Reading a minibinder's interface with a bacterial outer membrane protein

The target is an outer membrane protein from Candidatus Rhodobacter lobularis, possibly a single domain of it. The site combines the exposed edge of a beta strand with a neighbouring helix and nearby loops.

Target sequence: MLGAFSGGADAQGQLTVTGEGAVQAAPDMATITVGVVSQEPTAAAALGETSASTGALLTLLSEIGIEQADMQTSNLQLSPVWDQRNSGSREQPGIVAYRASNNVTLRVRVLGDLGAILDDVVQSGATQFNGLVFGLQEPQPAQDAARAAAVGDALRKAALYAEAAGVSLGPILAINEGGVATPRPVEMAQFAARSGPVPIAQGELNITAQVTVVFEISGQ

The starting binder, 86 residues long: PEEELRELREALEKGLDEAERRGMGPGARVPVSVKTPDFEIDLEFIVREDGSLEIPMKLKAKSPEVKKRVLNTLVDVAMEFFERNH

All structures here are computed, and every outcome is judged from those models, with nothing measured.

At the outset, the binder's third strand pairs with the target's strand from Asn130 to Phe134. The binder's second helix lies against that strand and the target's helical stretch from Leu111 to Gln123, while its first helix reaches target Ile200 and Ala201. Each round applies mutations to the running best, and these are always in the binder.

If the E20G variant is made, is it predicted to lose grip on the target? No, its modelled grip tightens. Glu20, in the binder's first helix, rests against target Ile200 and Ala201, whereas glycine only grazes them. Less contact does not readily explain a gain, though removing a charge from beside these nonpolar residues may help. E20G is carried forward.

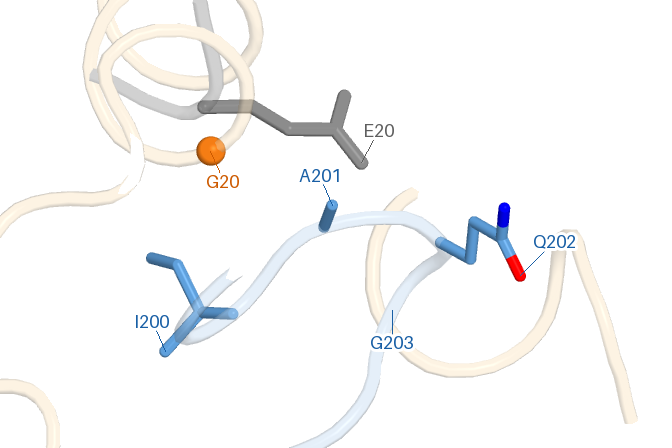
E20G near target Ile200 and Ala201, with the old side chain in gray, the new one in orange and target residues in blue. The close-ups each come from a single predicted structure, whose polar contacts are dashed; some don't hold up in repeat predictions, and the text doesn't count them.

Does R22M make the binder less effective in the prediction? No, it is about equally effective. Neither arginine nor methionine at this position in the first helix keeps a steady contact with the target, so losing the charge seems to matter little. The running best stands.

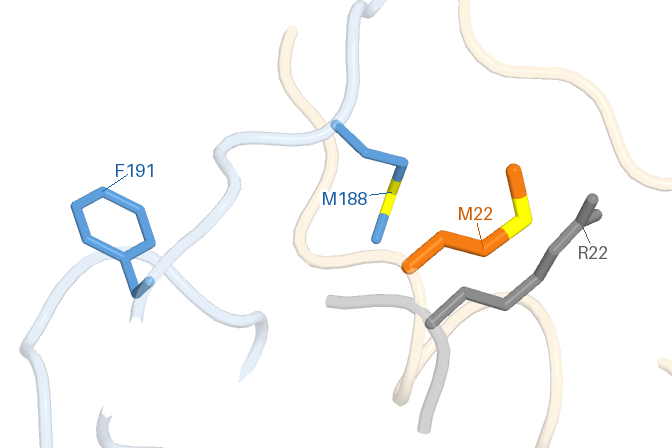
R22M, shown with target Met188 and Phe191.

Is the L74K variant predicted to bind more tightly than the running best? No, far less tightly. Leu74, in the binder's second helix, only brushes target Leu132, yet with lysine the complex cannot be placed with confidence. A charge is probably costly in these greasy surroundings, and the leucine may also support the binder's own fold. L74K is dropped.

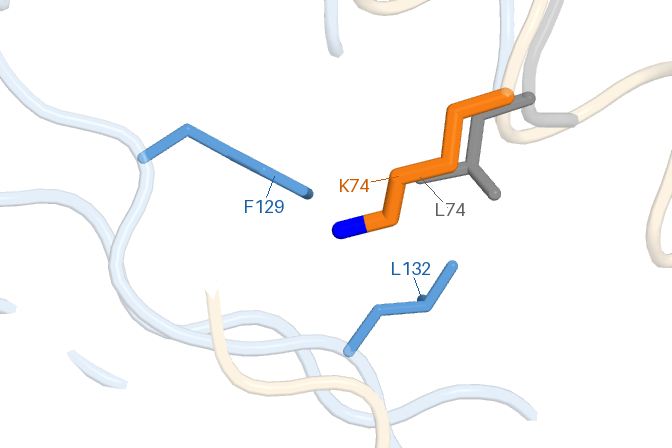
L74K, shown with target Phe129 and Leu132.

Would V75Q loosen the modelled grip? Yes, by a large margin. Val75, also in the second helix, sits against target Leu114, and glutamine reaches both Leu114 and Leu118. Touching more is not enough: an amide pressed between leucines likely gives up water without finding a hydrogen-bond partner. Valine stays.

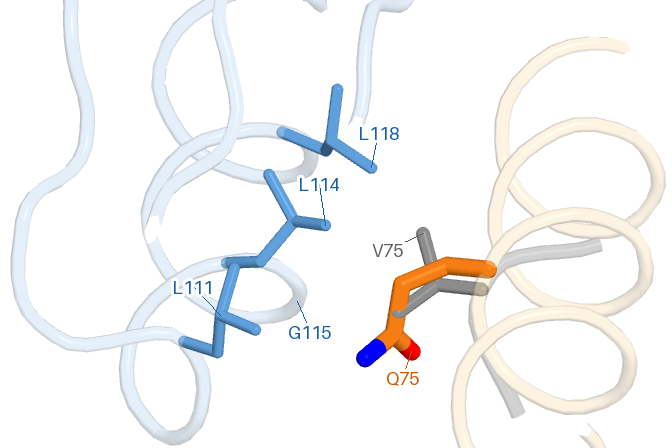
V75Q among target Leu111, Leu114, Gly115 and Leu118.

Is N72H expected to make the binder less effective? No, more effective. Asn72, in the second helix, hydrogen-bonds to target Asp119. Histidine keeps that bond, adds one to the backbone of target Gly115, and lies against both residues. Glycine leaves an open spot on the target's helix, which plausibly suits a flat ring with polar nitrogens. N72H joins E20G in the running best.

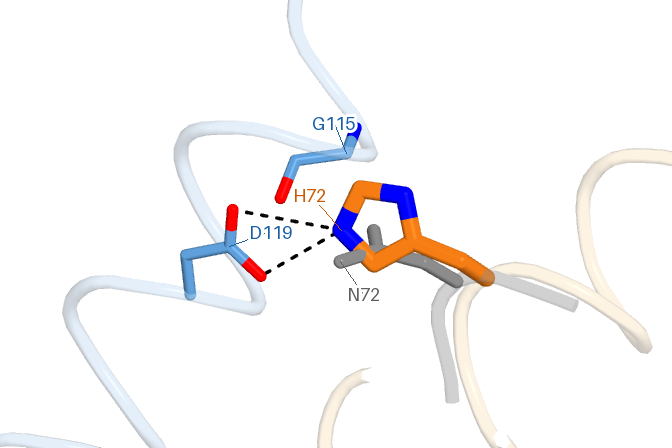
N72H beside target Gly115 and Asp119.

Does the D17E/H72N variant bind more tightly in the model than the running best? No, less tightly. Position 17, in the binder's first helix, has no lasting target contact with either acid. Asparagine at 72 keeps the bond to target Asp119 but loses the ring's packing and the bond to Gly115. Since the previous round tests that exchange alone, the reversal is the likely cause. Neither mutation is kept.

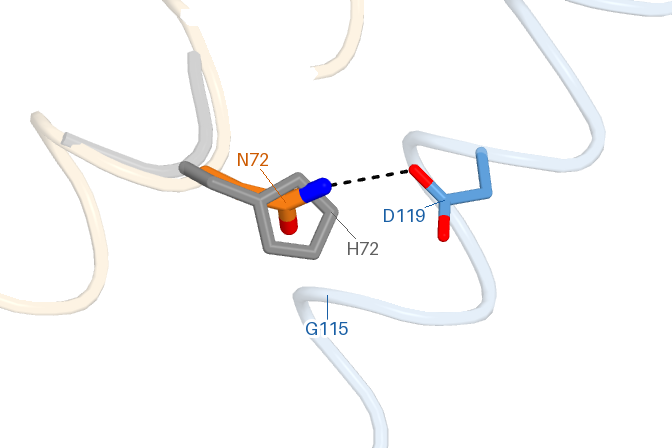
H72N beside target Gly115 and Asp119.

With L53Y/F82Y, is the binder predicted to lose its hold? Yes, its hold weakens greatly. In the binder's third strand, Tyr53 retains the backbone bond to target Phe134, but its side chain leans on Leu205 where leucine leaned on Phe134. In the second helix, Tyr82 still meets target Gly203, Glu204 and Leu205, but loses phenylalanine's contacts with Pro27 and Phe134. Binder His72 also loses its bond to Gly115. The added bulk and hydroxyls may fit this nonpolar cluster poorly, but the blame cannot be divided. Both are discarded.

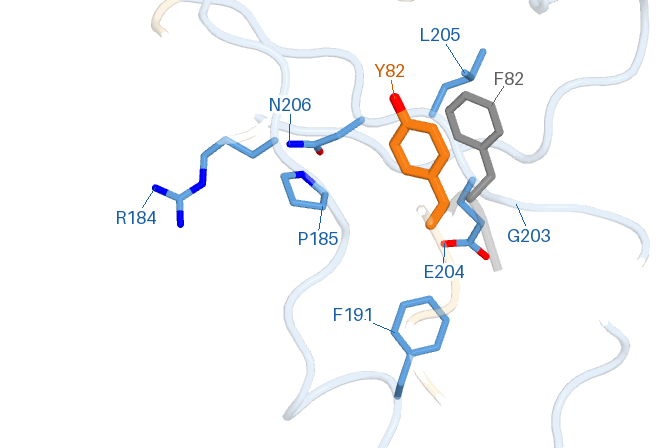
F82Y with target Gly203, Glu204 and Leu205 among the residues drawn, the old binder laid onto the new pose.

Does M57Q reduce the binder's predicted effectiveness? Yes, severely. Met57, in the third strand, lies across target Phe129, Asn130 and Gly131 and shares a backbone hydrogen bond with Asn130. With glutamine, the model finds no reliable arrangement of the complex. The side chains are similar in length, which suggests that methionine's nonpolar character is what counts. Met57 remains.

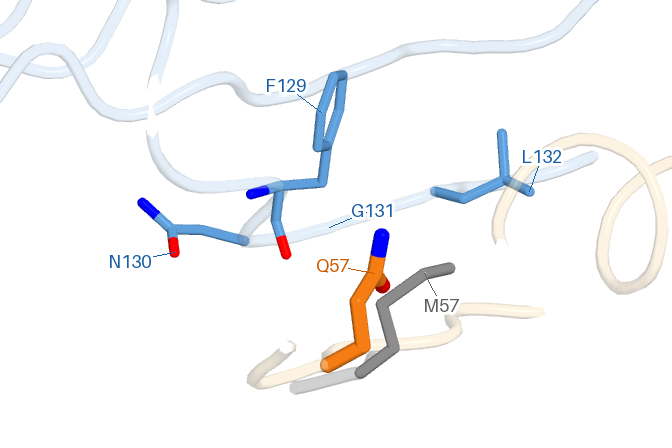
M57Q beside the target stretch from Phe129 to Leu132.

Is M57R computed to bind more tightly than the running best? No, far less tightly. Again no trustworthy placement emerges to replace methionine's fit along target Phe129 to Gly131. Arginine is long and flexible, but its tip is charged. Both replacements fit the inference that this spot resists polar groups, and this one is dropped too.

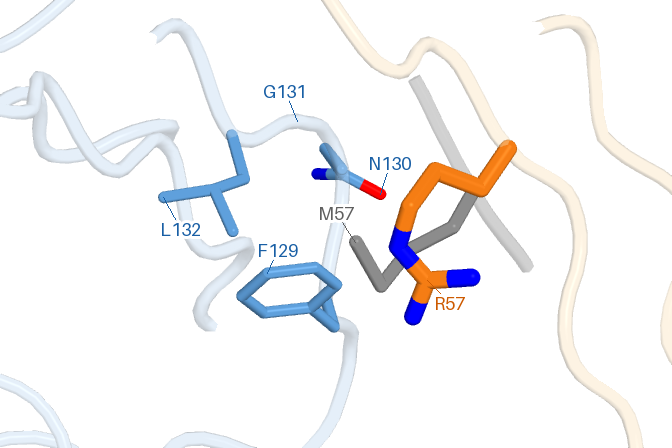
M57R beside target Phe129, Asn130, Gly131 and Leu132.

If K60H/N85R is introduced, does the predicted grip slacken? No, it stays about the same. Position 60, in the binder's third strand, makes no regular target contact as lysine or histidine. Asn85, at the end of the second helix, touches target Gln202 and hydrogen-bonds to its backbone, and arginine gives this up. That peripheral bond appears dispensable, at least in this pairing. The running best is unchanged.

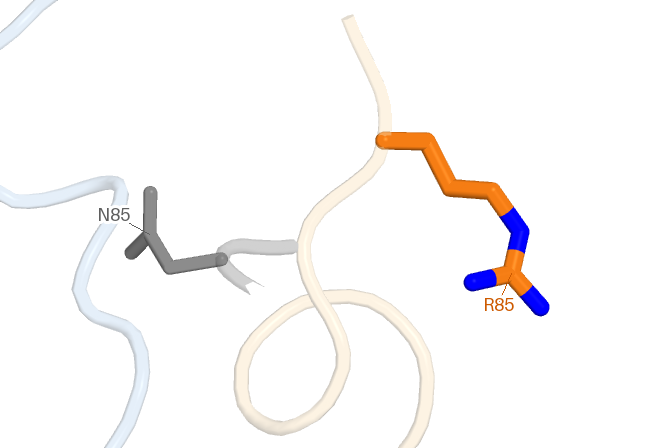
N85R, with the old binder laid onto the new pose and no target residue close enough to draw.

Does E49Q leave the binder less effective in the model? No, about as effective as before. Glu49, in a binder loop, has no stable contact with the target, and glutamine merely skims target Thr208. So faint a touch seems to add nothing, and the mutation is not adopted.

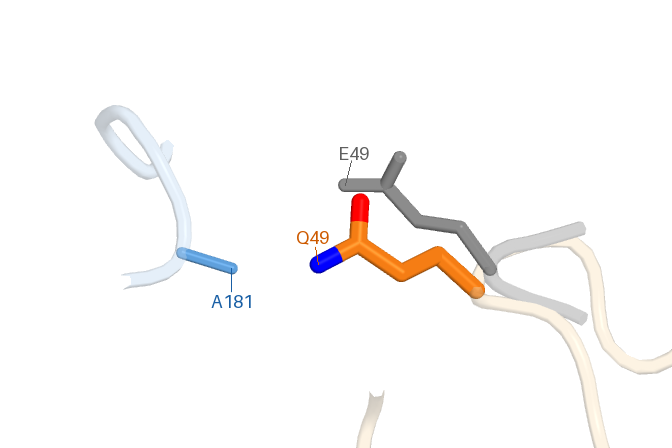
E49Q, shown with target Ala181.

Should we expect R21M to bind more tightly than the running best? No, the prediction is much the same. Like its neighbour at 22, this position in the first helix holds no consistent target contact with either side chain. A greasier residue presumably gains little without a surface to cover, so Arg21 stays.

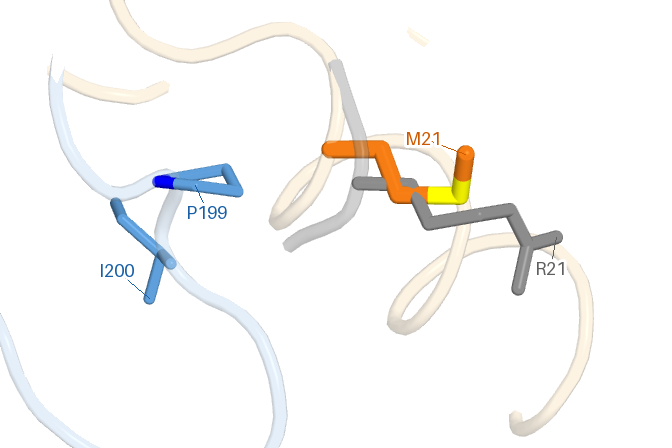
R21M, shown with target Pro199 and Ile200.

Would the E54D/E83M variant lose grip in the prediction? No, its grip is essentially unchanged. In the binder's third strand, the shorter aspartate rests on target Val133 as glutamate does. In the second helix, position 83 hardly reaches target Gly203 with either residue. The contacts are preserved, and neither mutation is carried forward.

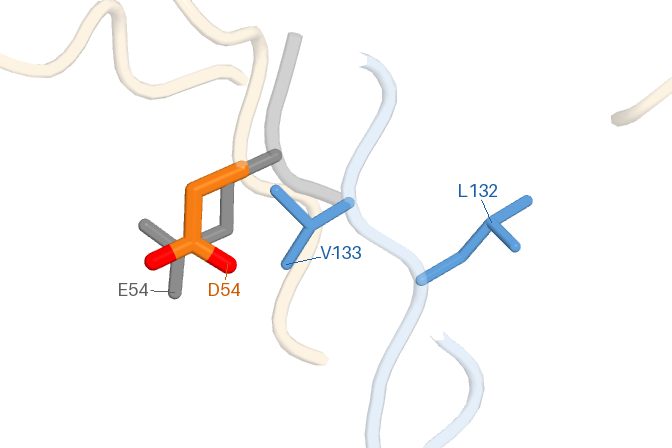
E54D beside target Leu132 and Val133.

Is the binder predicted to be less effective with K67F? Yes, less effective. Lys67, in the second helix, lies against target Val122. Phenylalanine touches both Val122 and Phe129, but the binder shifts and its His72 loses the bond to the backbone of target Gly115. The rigid ring may win its local contact at the expense of the wider fit. Lysine is retained.

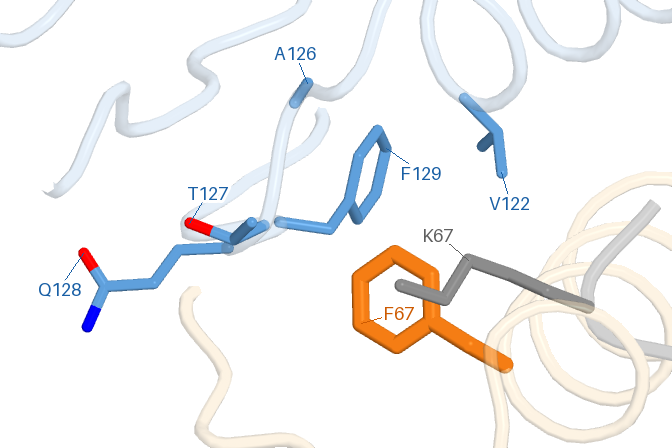
K67F near target Val122, Thr127 and Phe129.

Does R48F give tighter modelled binding than the running best? No, much weaker binding. Arg48, in the binder's second strand, rests on target Val133, probably through the nonpolar stem of its side chain. Phenylalanine loses that contact and only grazes target Asn206. The binder moves, and its Phe82 comes away from target Gly203 and Glu204. Reach and flexibility may matter more here than greasiness, and Arg48 stays.

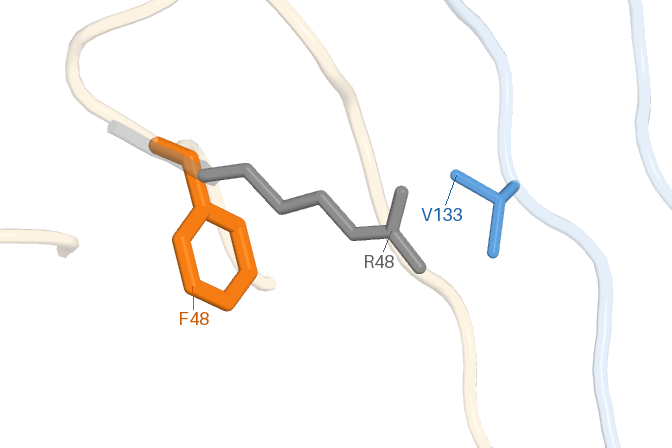
R48F, shown with target Val133.

If I55H is made, is the grip expected to loosen? Yes, greatly. Ile55, in the third strand, shares a backbone bond with target Leu132 and nestles against Leu132 and Phe134. Histidine keeps these contacts and adds a bond to the Leu132 backbone, but the binder shifts position. A polar ring is likely a poor substitute for a branched hydrocarbon between these side chains, even with the extra bond. I55H is dropped.

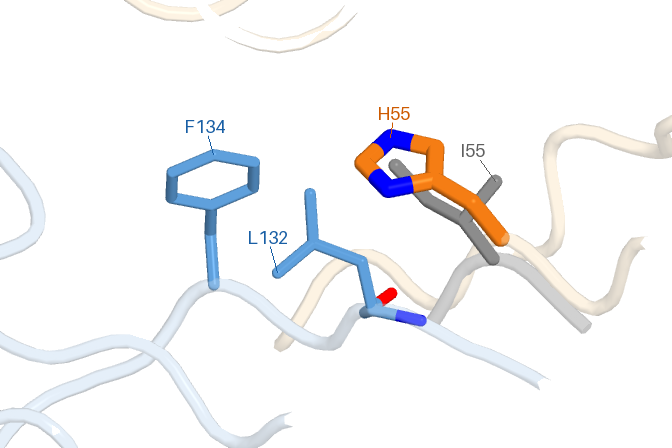
I55H against target Leu132 and Phe134.

Does G25L/A78V make the binder less effective by prediction? No, more effective. Gly25, in a binder loop, has no steady target contact, and leucine lightly touches target Asn206. In the second helix, valine takes over alanine's contact with target Phe134. The binder resettles: its Gly23 backbone bonds to target Asn206 and its His86 meets target Ala26, while its Phe82 leaves Phe134. Valine may fill the space over Phe134 better, or leucine may reshape the loop, but neither is tested alone. Both enter the running best.

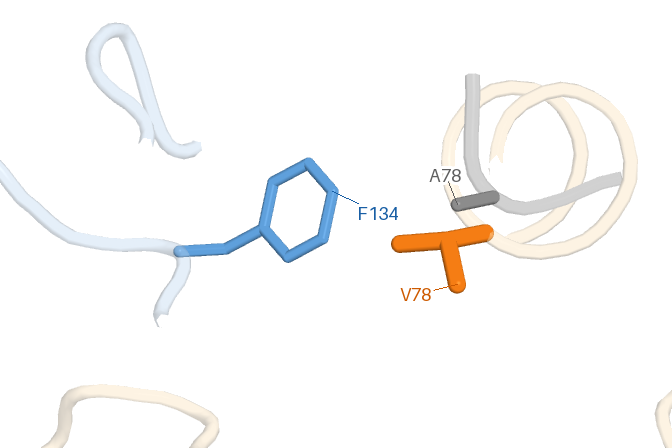
A78V against target Phe134.

Is the L25M variant predicted to bind more tightly than the running best? No, about as tightly. Methionine in this binder loop brushes target Asn206, as leucine does, and also Thr208. Such glancing contacts seem not to distinguish the two side chains, so Leu25 stays.

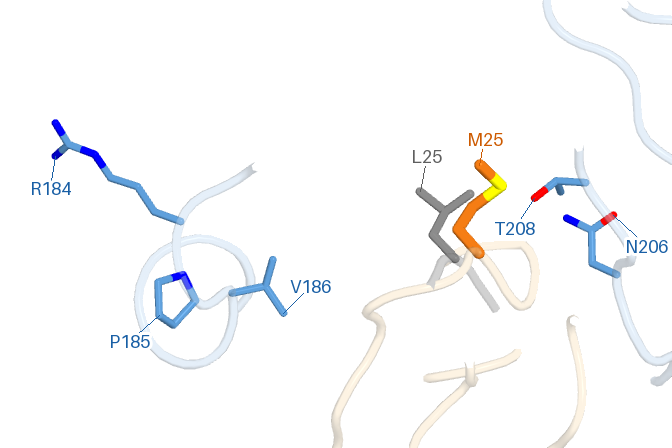
L25M, with target Asn206 and Thr208 among the residues drawn.

The best design overall carries E20G/G25L/N72H/A78V. It is predicted to bind far better than the start, and its interface is modelled with confidence.

Final sequence: PEEELRELREALEKGLDEAGRRGMLPGARVPVSVKTPDFEIDLEFIVREDGSLEIPMKLKAKSPEVKKRVLHTLVDVVMEFFERNH

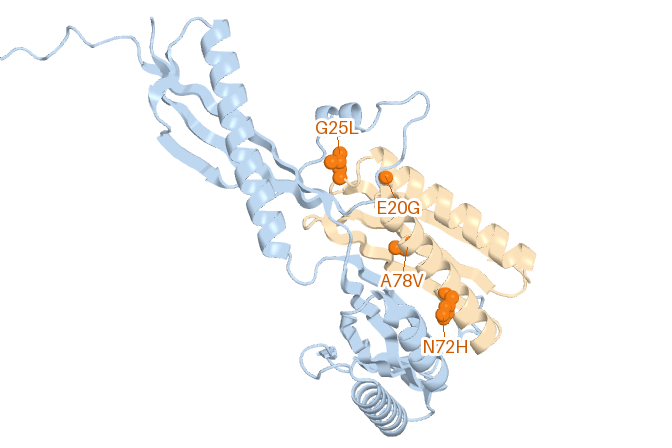
The whole final complex, with the target in pale blue, the binder in pale orange and side chains that differ from the start as orange spheres.

The predictions favor a binder that pairs with the target's strand edge and covers the adjoining surface with well-fitted nonpolar side chains. Binder Leu53, Ile55 and Met57 make the backbone bonds to target Phe134, Leu132 and Asn130, with a branched hydrocarbon preferred at 55 and methionine at 57. Along the second helix, the models favor nonpolar Leu74 near target Leu132 and Val75 on Leu114. The best design also places Val78 on target Phe134, Met79 on Leu111 and Phe82 against Pro27 and Leu205, though none of these is varied alone.

Around that core, the predictions favor histidine at 72, where it can both pack and hydrogen-bond at target Gly115 and Asp119, along with long, flexible Arg48 and Lys67, and glycine over glutamate at 20. They disfavor the polar or charged residues tried at 55, 57, 74 and 75, phenylalanine at 48 or 67, and tyrosines together at 53 and 82. Changes at positions with little target contact, such as 21, 22 and 49, make little computed difference. An added contact appears to help when its chemistry matches the target's surface and the rest of the interface stays well seated.